Substitutions in a minibinder against a UPF0033 domain-containing protein

The starting design was a helical minibinder of 78 residues, with its first and third helices lying against a UPF0033 domain-containing protein from Eggerthellaceae. All structures and binding outcomes described here were predicted by computer, not measured.

Target sequence: MVTVDAKGLFCPEPLMMTQDALKKNPGEQVVVEVDSATPRDNILRLARRKKLNATVDEKDGVFTIAIG

Starting binder sequence: MSELMRIKMEVSAYWYAIDYLARSFEAERRLYRAAIRRLRGLVRRYAGSPNPEIRRFLQRSLDFAKELYREEFGPLNQ

The predicted pose of the binder on its target:
């Protein structure tokens, strides 16, 4: 499992960080934290394009996105 | 606000337009192309910056935008 803290960042940084983590850690789950809907939706779209399963949990204004 | 942060905010506005203002597939394509043109200009403008983080961020952002464009719309020059 690899974690990516992208809280407080705006696109494209959360998306770039997520792609980098996926490329560097093939076959491992990547868990991304963001705090707004735009990067959440873009990361879900990225996961879908790469044919990866993704789930989202929301707690205290933070979205935790588990990919793979 | 640092120069790097101002640059990051400007770049994020390009993505805001793509994500929230594109009303069709073709509008999204045009906004991607506009973002890529602007990123090329920023790469050129800041090529001489003594701050390697600015140069790296801009080049990475440009490469990323081009990659996503190709995945969604195909080659840039077709």
């Amino acid at each position: 499992m690899v974690t990516v803290d992208a809280k407080g960042l705006f696109c494209p940084e959360p998306l770039m960080m997520t792609q980098d983590a996926l490329k560097k850690n093939p076959g491992e789950q990547v868990v991304v934290e963001v705090d707004s809907a735009t990067p959440r939706d873009n990361i879900l779209r990225l996961a879908r394009r790469k044919k990866l399963n993704a789930t989202v949990d929301e707690k205290d204004g933070v979205f935790t996105i588990a990919i793979g | 606000m640092s120069e790097l942060m101002r640059i990051k905010m400007e770049v994020s506005a390009y993505w805001y337009a793509i994500d929230y203002l594109a009303r069709s597939f073709e509008a999204e394509r045009r906004l991607y192309r506009a973002a890529i043109r602007r990123l090329r200009g920023l790469v050129r403008r800041y090529a001489g910056s003594p701050n390697p983080e600015i140069r790296r961020f801009l080049q990475r952002s440009l490469d990323f935008a081009k990659e996503l464009y190709r995945e969604e719309f195909g080659p840039l020059n077709q």

On the binder's first helix, M9 rested on target F10, V11 and W15 met target P12, and K8 paired with target E13. Binder D19 and Y20 hydrogen-bonded to target N42 and T38, respectively. From the second helix, E28 formed a salt bridge with target R45. On the third, F57 touched target E13, F64 lay among target P12, L15, M16 and Q19, and R60 and E67 paired with target D20 and K23.

Each variant was built on the best design so far, called the reference, and compared with it. Substitutions always refer to the binder.

As a result of D19→T, predicted affinity increased greatly. Threonine, on the first helix, kept aspartate's hydrogen bond to target N42 and also fitted against that residue. Binder Y20 gained a hydrogen bond to the backbone of target A37, and binder E72 settled against target R49. A neutral side chain with a methyl group probably suited this spot, close to acidic target D41, better than a carboxylate. This variant became the reference.

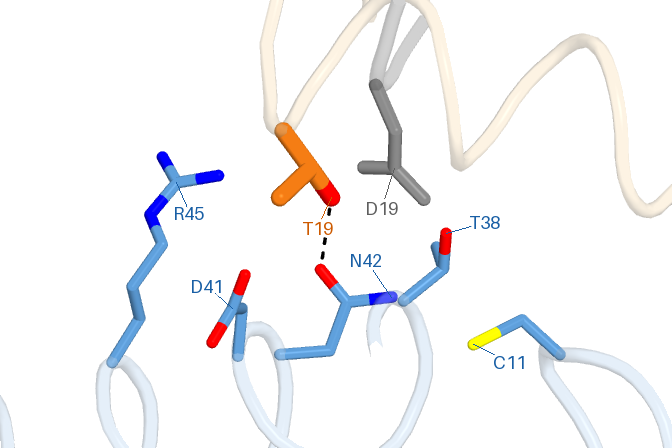
D19→T with target C11, T38, D41, N42 and R45, showing the old side chain in gray, the new one in orange and target residues in blue. In every panel, a dashed line is a polar contact in that particular model; a bond that most other predictions lack is treated as absent in the text.

The variant with F57→E and F64→L, both on the third helix, was predicted to bind less tightly than the reference. Glutamate put a negative charge beside target E13, where a ring had rested, and binder K8 lost its salt bridge to that residue. Leucine reached the same target residues as F64, but with less surface. Repulsion and reduced burial were both plausible causes, and neither substitution was kept.

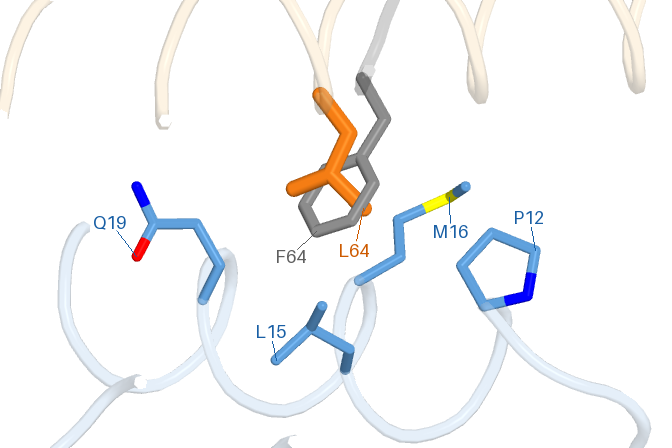
F64→L with target P12, L15, M16 and Q19.

Following M9→I and E72→Q, the complex showed improved binding in the model. Isoleucine rested on target F10 as methionine had, with a less flexible side chain. On the third helix, glutamine stayed against target R49 and exchanged a salt bridge for a hydrogen bond. These modest changes did not reveal which substitution helped, and both entered the reference.

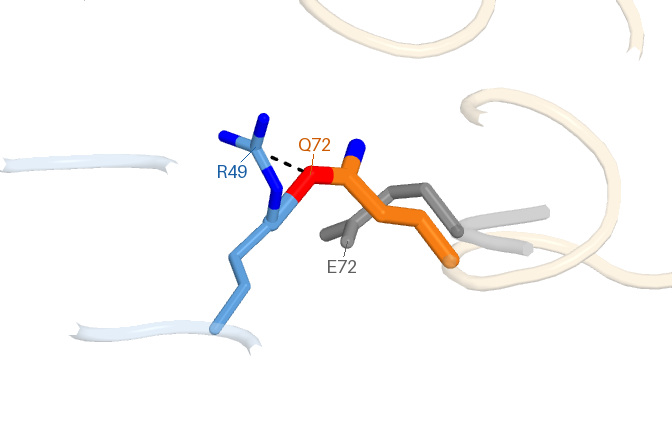
E72→Q with target R49.

With W15→F, predicted affinity fell sharply. In the reference, this first-helix tryptophan spanned target C11, P12 and L15, whereas phenylalanine reached only P12. The larger indole ring appeared necessary to cover this nonpolar patch, so tryptophan stayed.

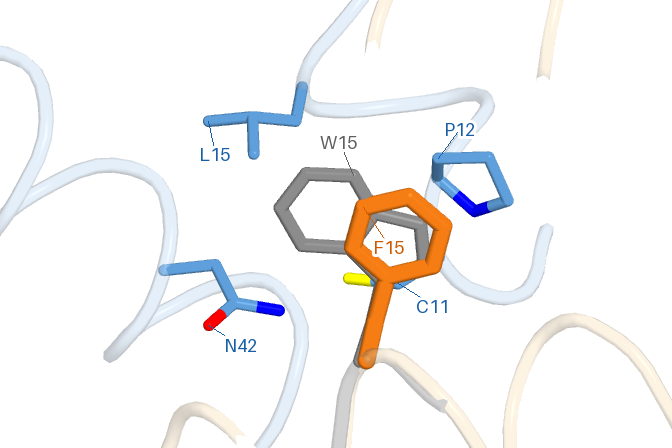
W15→F with target C11, P12, L15 and N42.

The variant carrying M5→F and F57→Y was expected to bind about as tightly as the reference. Phenylalanine took methionine's place against target F10, and tyrosine kept a ring against target E13. Hydrogen bonds appeared from the binder's T19 backbone to target R45 and from binder E71 to target Q19, without a net benefit. The reference was unchanged.

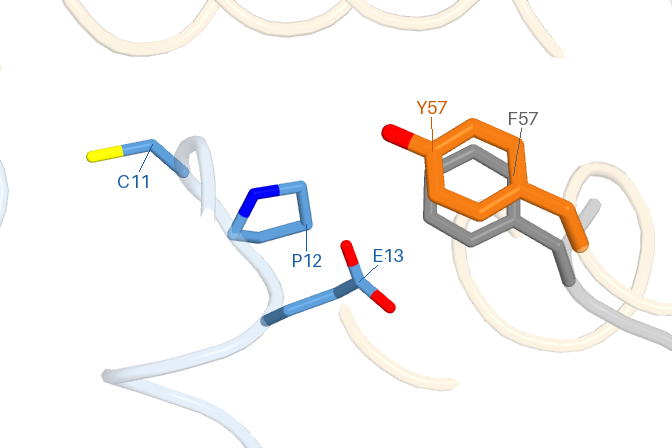
F57→Y with target C11, P12 and E13.

Following E28→D and E67→D, modelled binding was severely impaired. Each substitution preserved the charge but shortened the side chain by one carbon. Position 28 lost its salt bridge to target R45. Position 67, which had hydrogen-bonded to target Q19 and paired with target K23, now only grazed K23. The aspartates apparently lacked the reach, and may also have weakened their helices. Both were discarded, with their separate effects unknown.

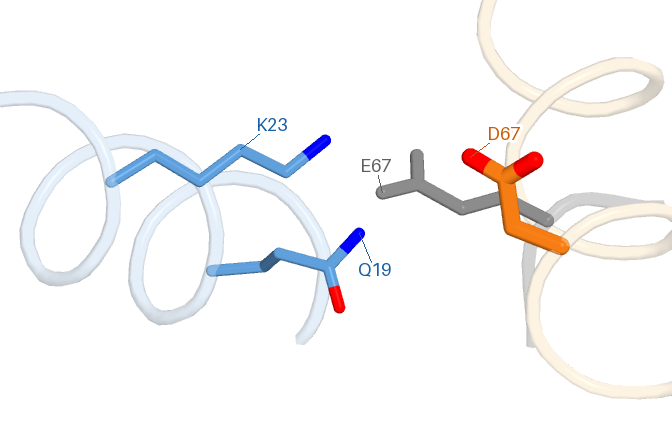
E67→D with target Q19 and K23.

As a result of I18→L and F57→L, computed affinity decreased. Position 18, on the first helix, only brushed target R45 with either side chain. Leucine at 57 fell away from target E13, and binder K8 again lost its salt bridge there, a loss that small gains elsewhere did not offset. The missing ring seemed the likelier cause, though it was not tested alone. The reference stood.

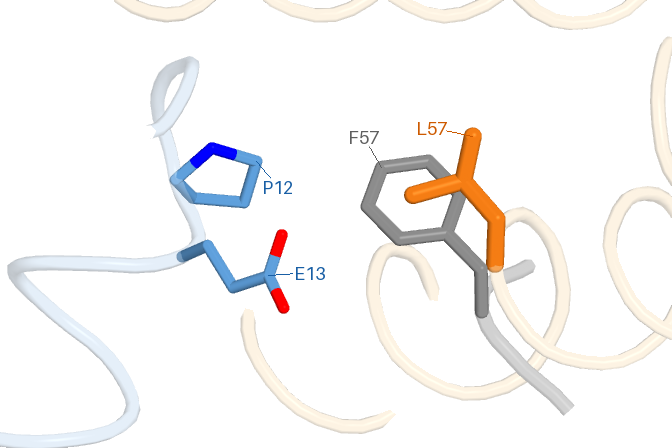
F57→L with target P12 and E13.

The L68→M and E71→D variant was predicted to bind about as well as the reference. On the third helix, methionine made firmer contact with target L46, which leucine had only skimmed. The shorter aspartate gave up glutamate's salt bridge to target K50. The changes may have cancelled, or both may have mattered little, and neither was carried forward.

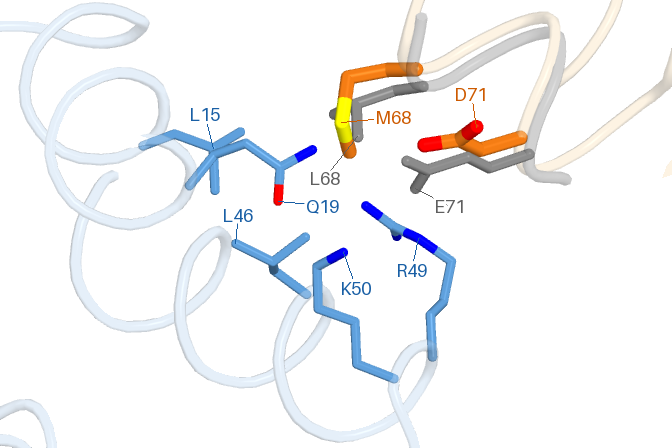
L68→M and E71→D with target L15, Q19, L46, R49 and K50.

Following Q72→M, the complex showed essentially unchanged binding in the prediction. Methionine lost glutamine's hydrogen bond to target R49 but still lay against that arginine. Contact along the side chain may have been enough here, although new polar contacts from binder E28 and E71 could have compensated. Glutamine was retained.

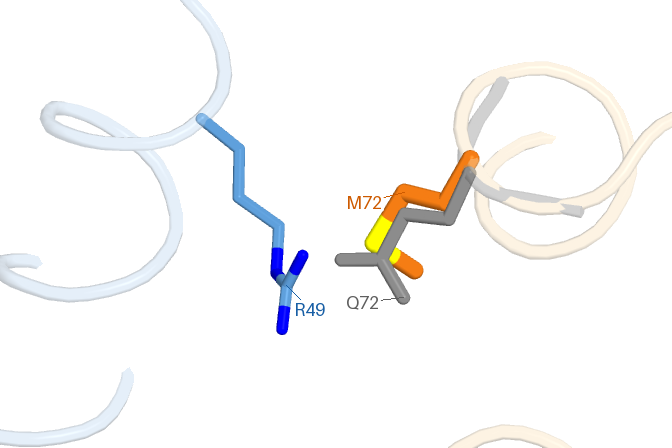
Q72→M with target R49.

With M5→V and F64→Y, predicted affinity dropped steeply. The short valine no longer reached target F10. Tyrosine formed hydrogen bonds to target Q19 and the backbone of target L15, but lost contact with target P12, while binder R60 lost its salt bridge to target D20. Accommodating the hydroxyl may have shifted the ring from its nonpolar seat, though valine could also have contributed. The pair was dropped.

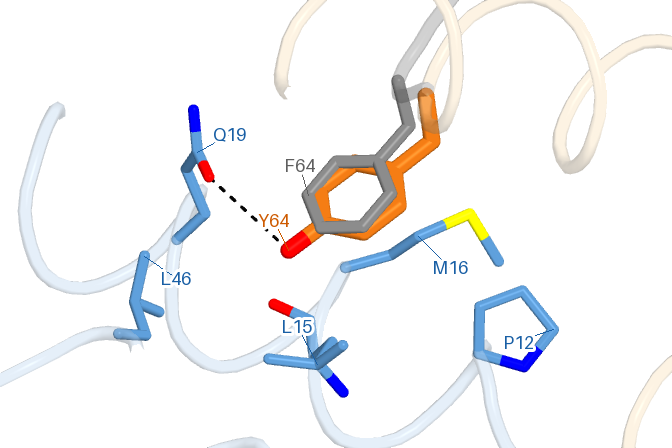
F64→Y with target P12, L15, M16, Q19 and L46.

The variant combining T19→D and Y20→E was expected to bind less tightly than the reference. Aspartate restored the starting residue and still hydrogen-bonded to target N42. Tyrosine, next along the first helix, had lain over target T38 and D41 and hydrogen-bonded to D41 and the A37 backbone, and glutamate kept none of this. Added negative charge near target D41 was probably unfavorable too. Neither substitution was adopted.

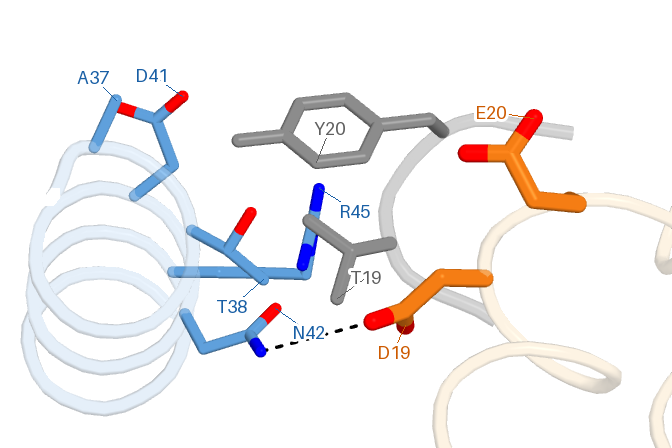
T19→D and Y20→E with target A37, T38, D41, N42 and R45.

Following Y20→Q alone, modelled binding was impaired. Glutamine made only glancing contact with target D41, and binder E28 lost its salt bridge to target R45. Since a neutral replacement also fell short, charge could not be the whole explanation at this position. Tyrosine's broad ring and terminal hydroxyl seemed to matter, and it remained.

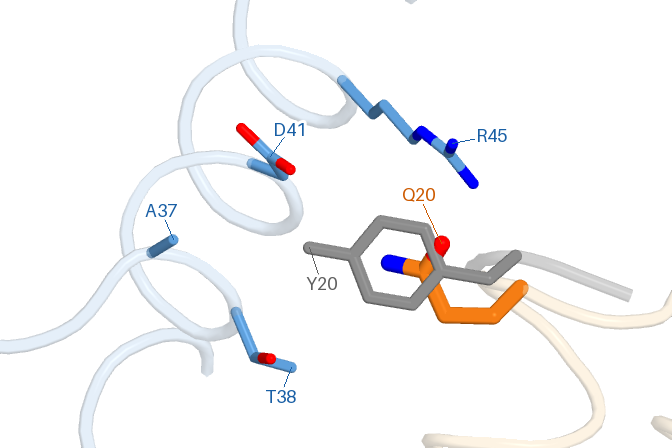
Y20→Q with target A37, T38, D41 and R45.

As a result of I9→L and F64→W, computed affinity decreased greatly. Leucine still met target F10, and tryptophan still met target P12, L15, M16 and Q19, although binder E71 lost its salt bridge to target K50. The contacts did little to explain so large a drop. Crowding by the bigger ring was possible but was not isolated, and the reference was kept.

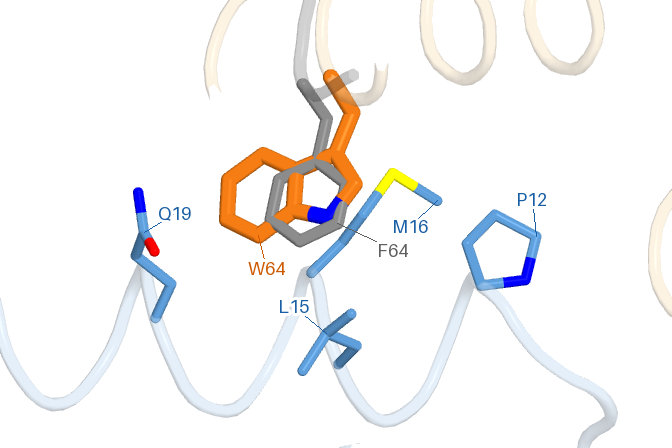
F64→W with target P12, L15, M16 and Q19.

The I9→K and W15→F variant was predicted to bind far less tightly than the reference. Lysine maintained contact with target F10, presumably through its hydrocarbon stem. Phenylalanine again lost target C11 and L15. Because W15→F had produced a large loss by itself, it could account for this result, leaving lysine's effect unclear. Both were set aside.

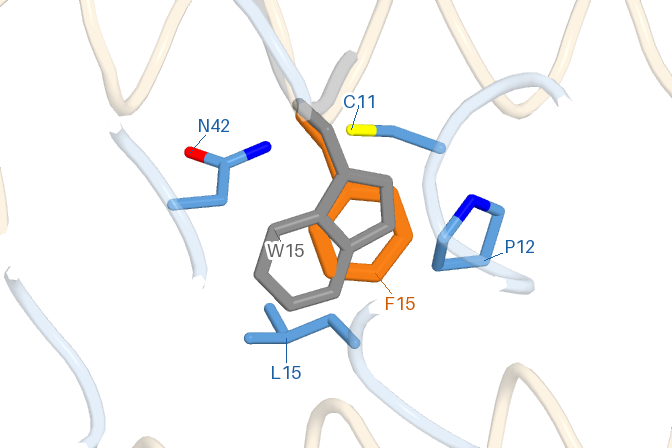
W15→F with target C11, P12, L15 and N42.

Following S12→D and E28→L, the complex showed improved binding in the prediction. Serine, on the first helix, had hardly reached the target's loop, whereas aspartate sat against target F10 and hydrogen-bonded to the backbone of target C11. A carboxylate is well suited to an exposed backbone amide. Leucine gave up the salt bridge to target R45, while the binder's I18 backbone gained a hydrogen bond to that arginine.

The loop contact was an attractive explanation, but the substitutions were not separated. The result did suggest that the E28 salt bridge was dispensable, pointing toward position 67 in the earlier loss with two aspartates. This variant became the reference.

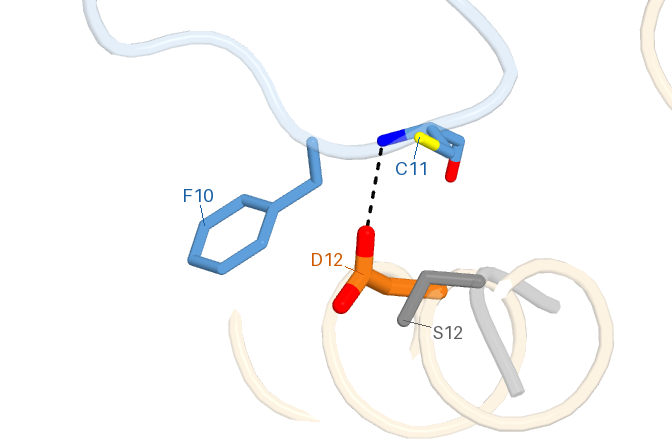
S12→D with target F10 and C11.

With K8→Q and E67→P, predicted affinity decreased. Glutamine stayed against target F10 but could not reproduce lysine's salt bridge to target E13. Proline lost glutamate's links to target Q19 and K23, and may have distorted the third helix. Either change could have been responsible, and neither was kept.

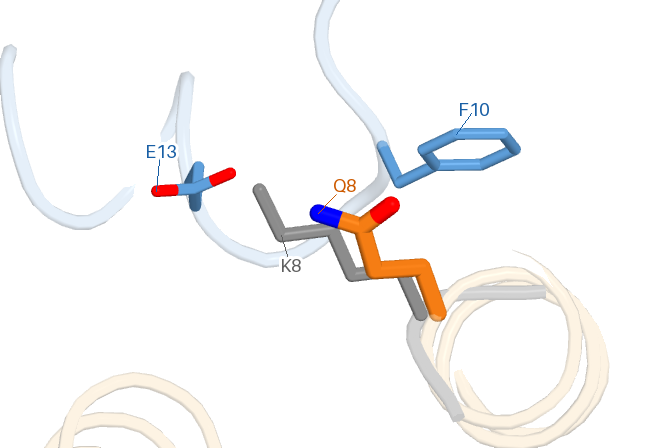
K8→Q with target F10 and E13.

The D12→Y variant was predicted to bind far less tightly than the reference. Tyrosine touched target C11 and hydrogen-bonded to target T38, but lost aspartate's bond to the C11 backbone. Position 12 also lost contact with target F10, as did binder K8 and I9. The bulky ring probably pushed this part of the helix away from F10, so aspartate stayed.

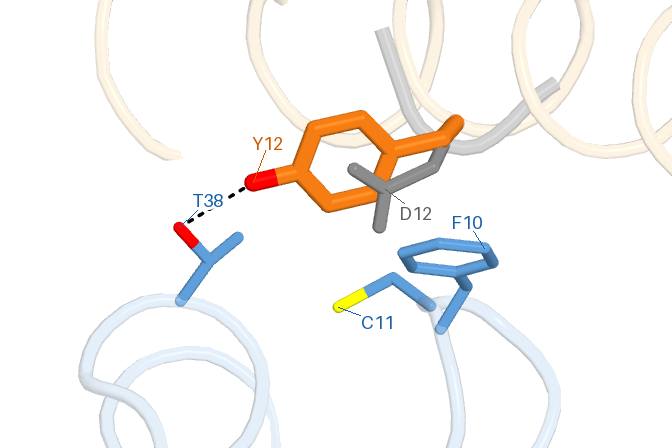
D12→Y with target F10, C11 and T38.

The best design overall carried M9→I, S12→D, D19→T, E28→L and E72→Q. It was predicted to bind far better than the starting design, with a confidently modelled interface.

Final binder sequence: MSELMRIKIEVDAYWYAITYLARSFEALRRLYRAAIRRLRGLVRRYAGSPNPEIRRFLQRSLDFAKELYREQFGPLNQ

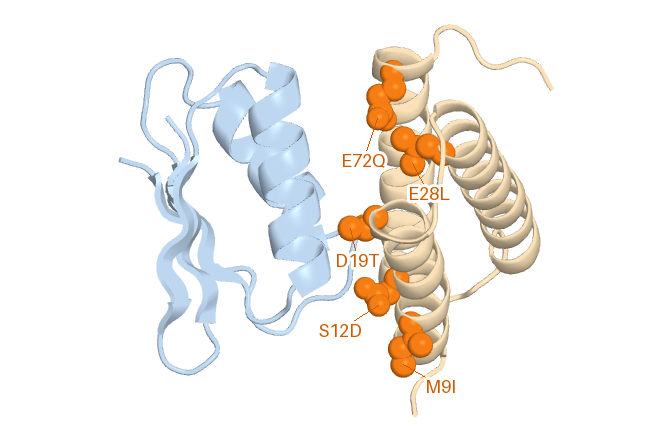
The final complex, with the target in pale blue, the binder in pale orange and side chains that differ from the start as orange spheres.

For this target, the predictions favored a first helix fitted closely to the target's F10, C11 and P12 loop and the helix bearing T38, D41 and N42. Single substitutions gave the clearest preferences: tryptophan at binder position 15 to cover the nonpolar patch, threonine at 19 beside target N42, tyrosine at 20 over target T38 and D41, and compact aspartate rather than tyrosine at 12 to bond with the loop backbone.

Paired substitutions gave more tentative support to phenylalanine at binder position 64, an aromatic ring at 57, and long nonpolar side chains at 5 and 9 around target F10. They also favored lysine at 8 and glutamate at 67 to reach target E13 and K23. Positions 28 and 72 did not appear to need a charge.

The predictions argued against shrinking the ring at binder position 15, removing the one at 20 or adding bulk at 12. With less certainty, they disfavored resizing or hydroxylating the ring at 64, placing acids near target E13 or D41, and putting a shorter side chain or proline at 67.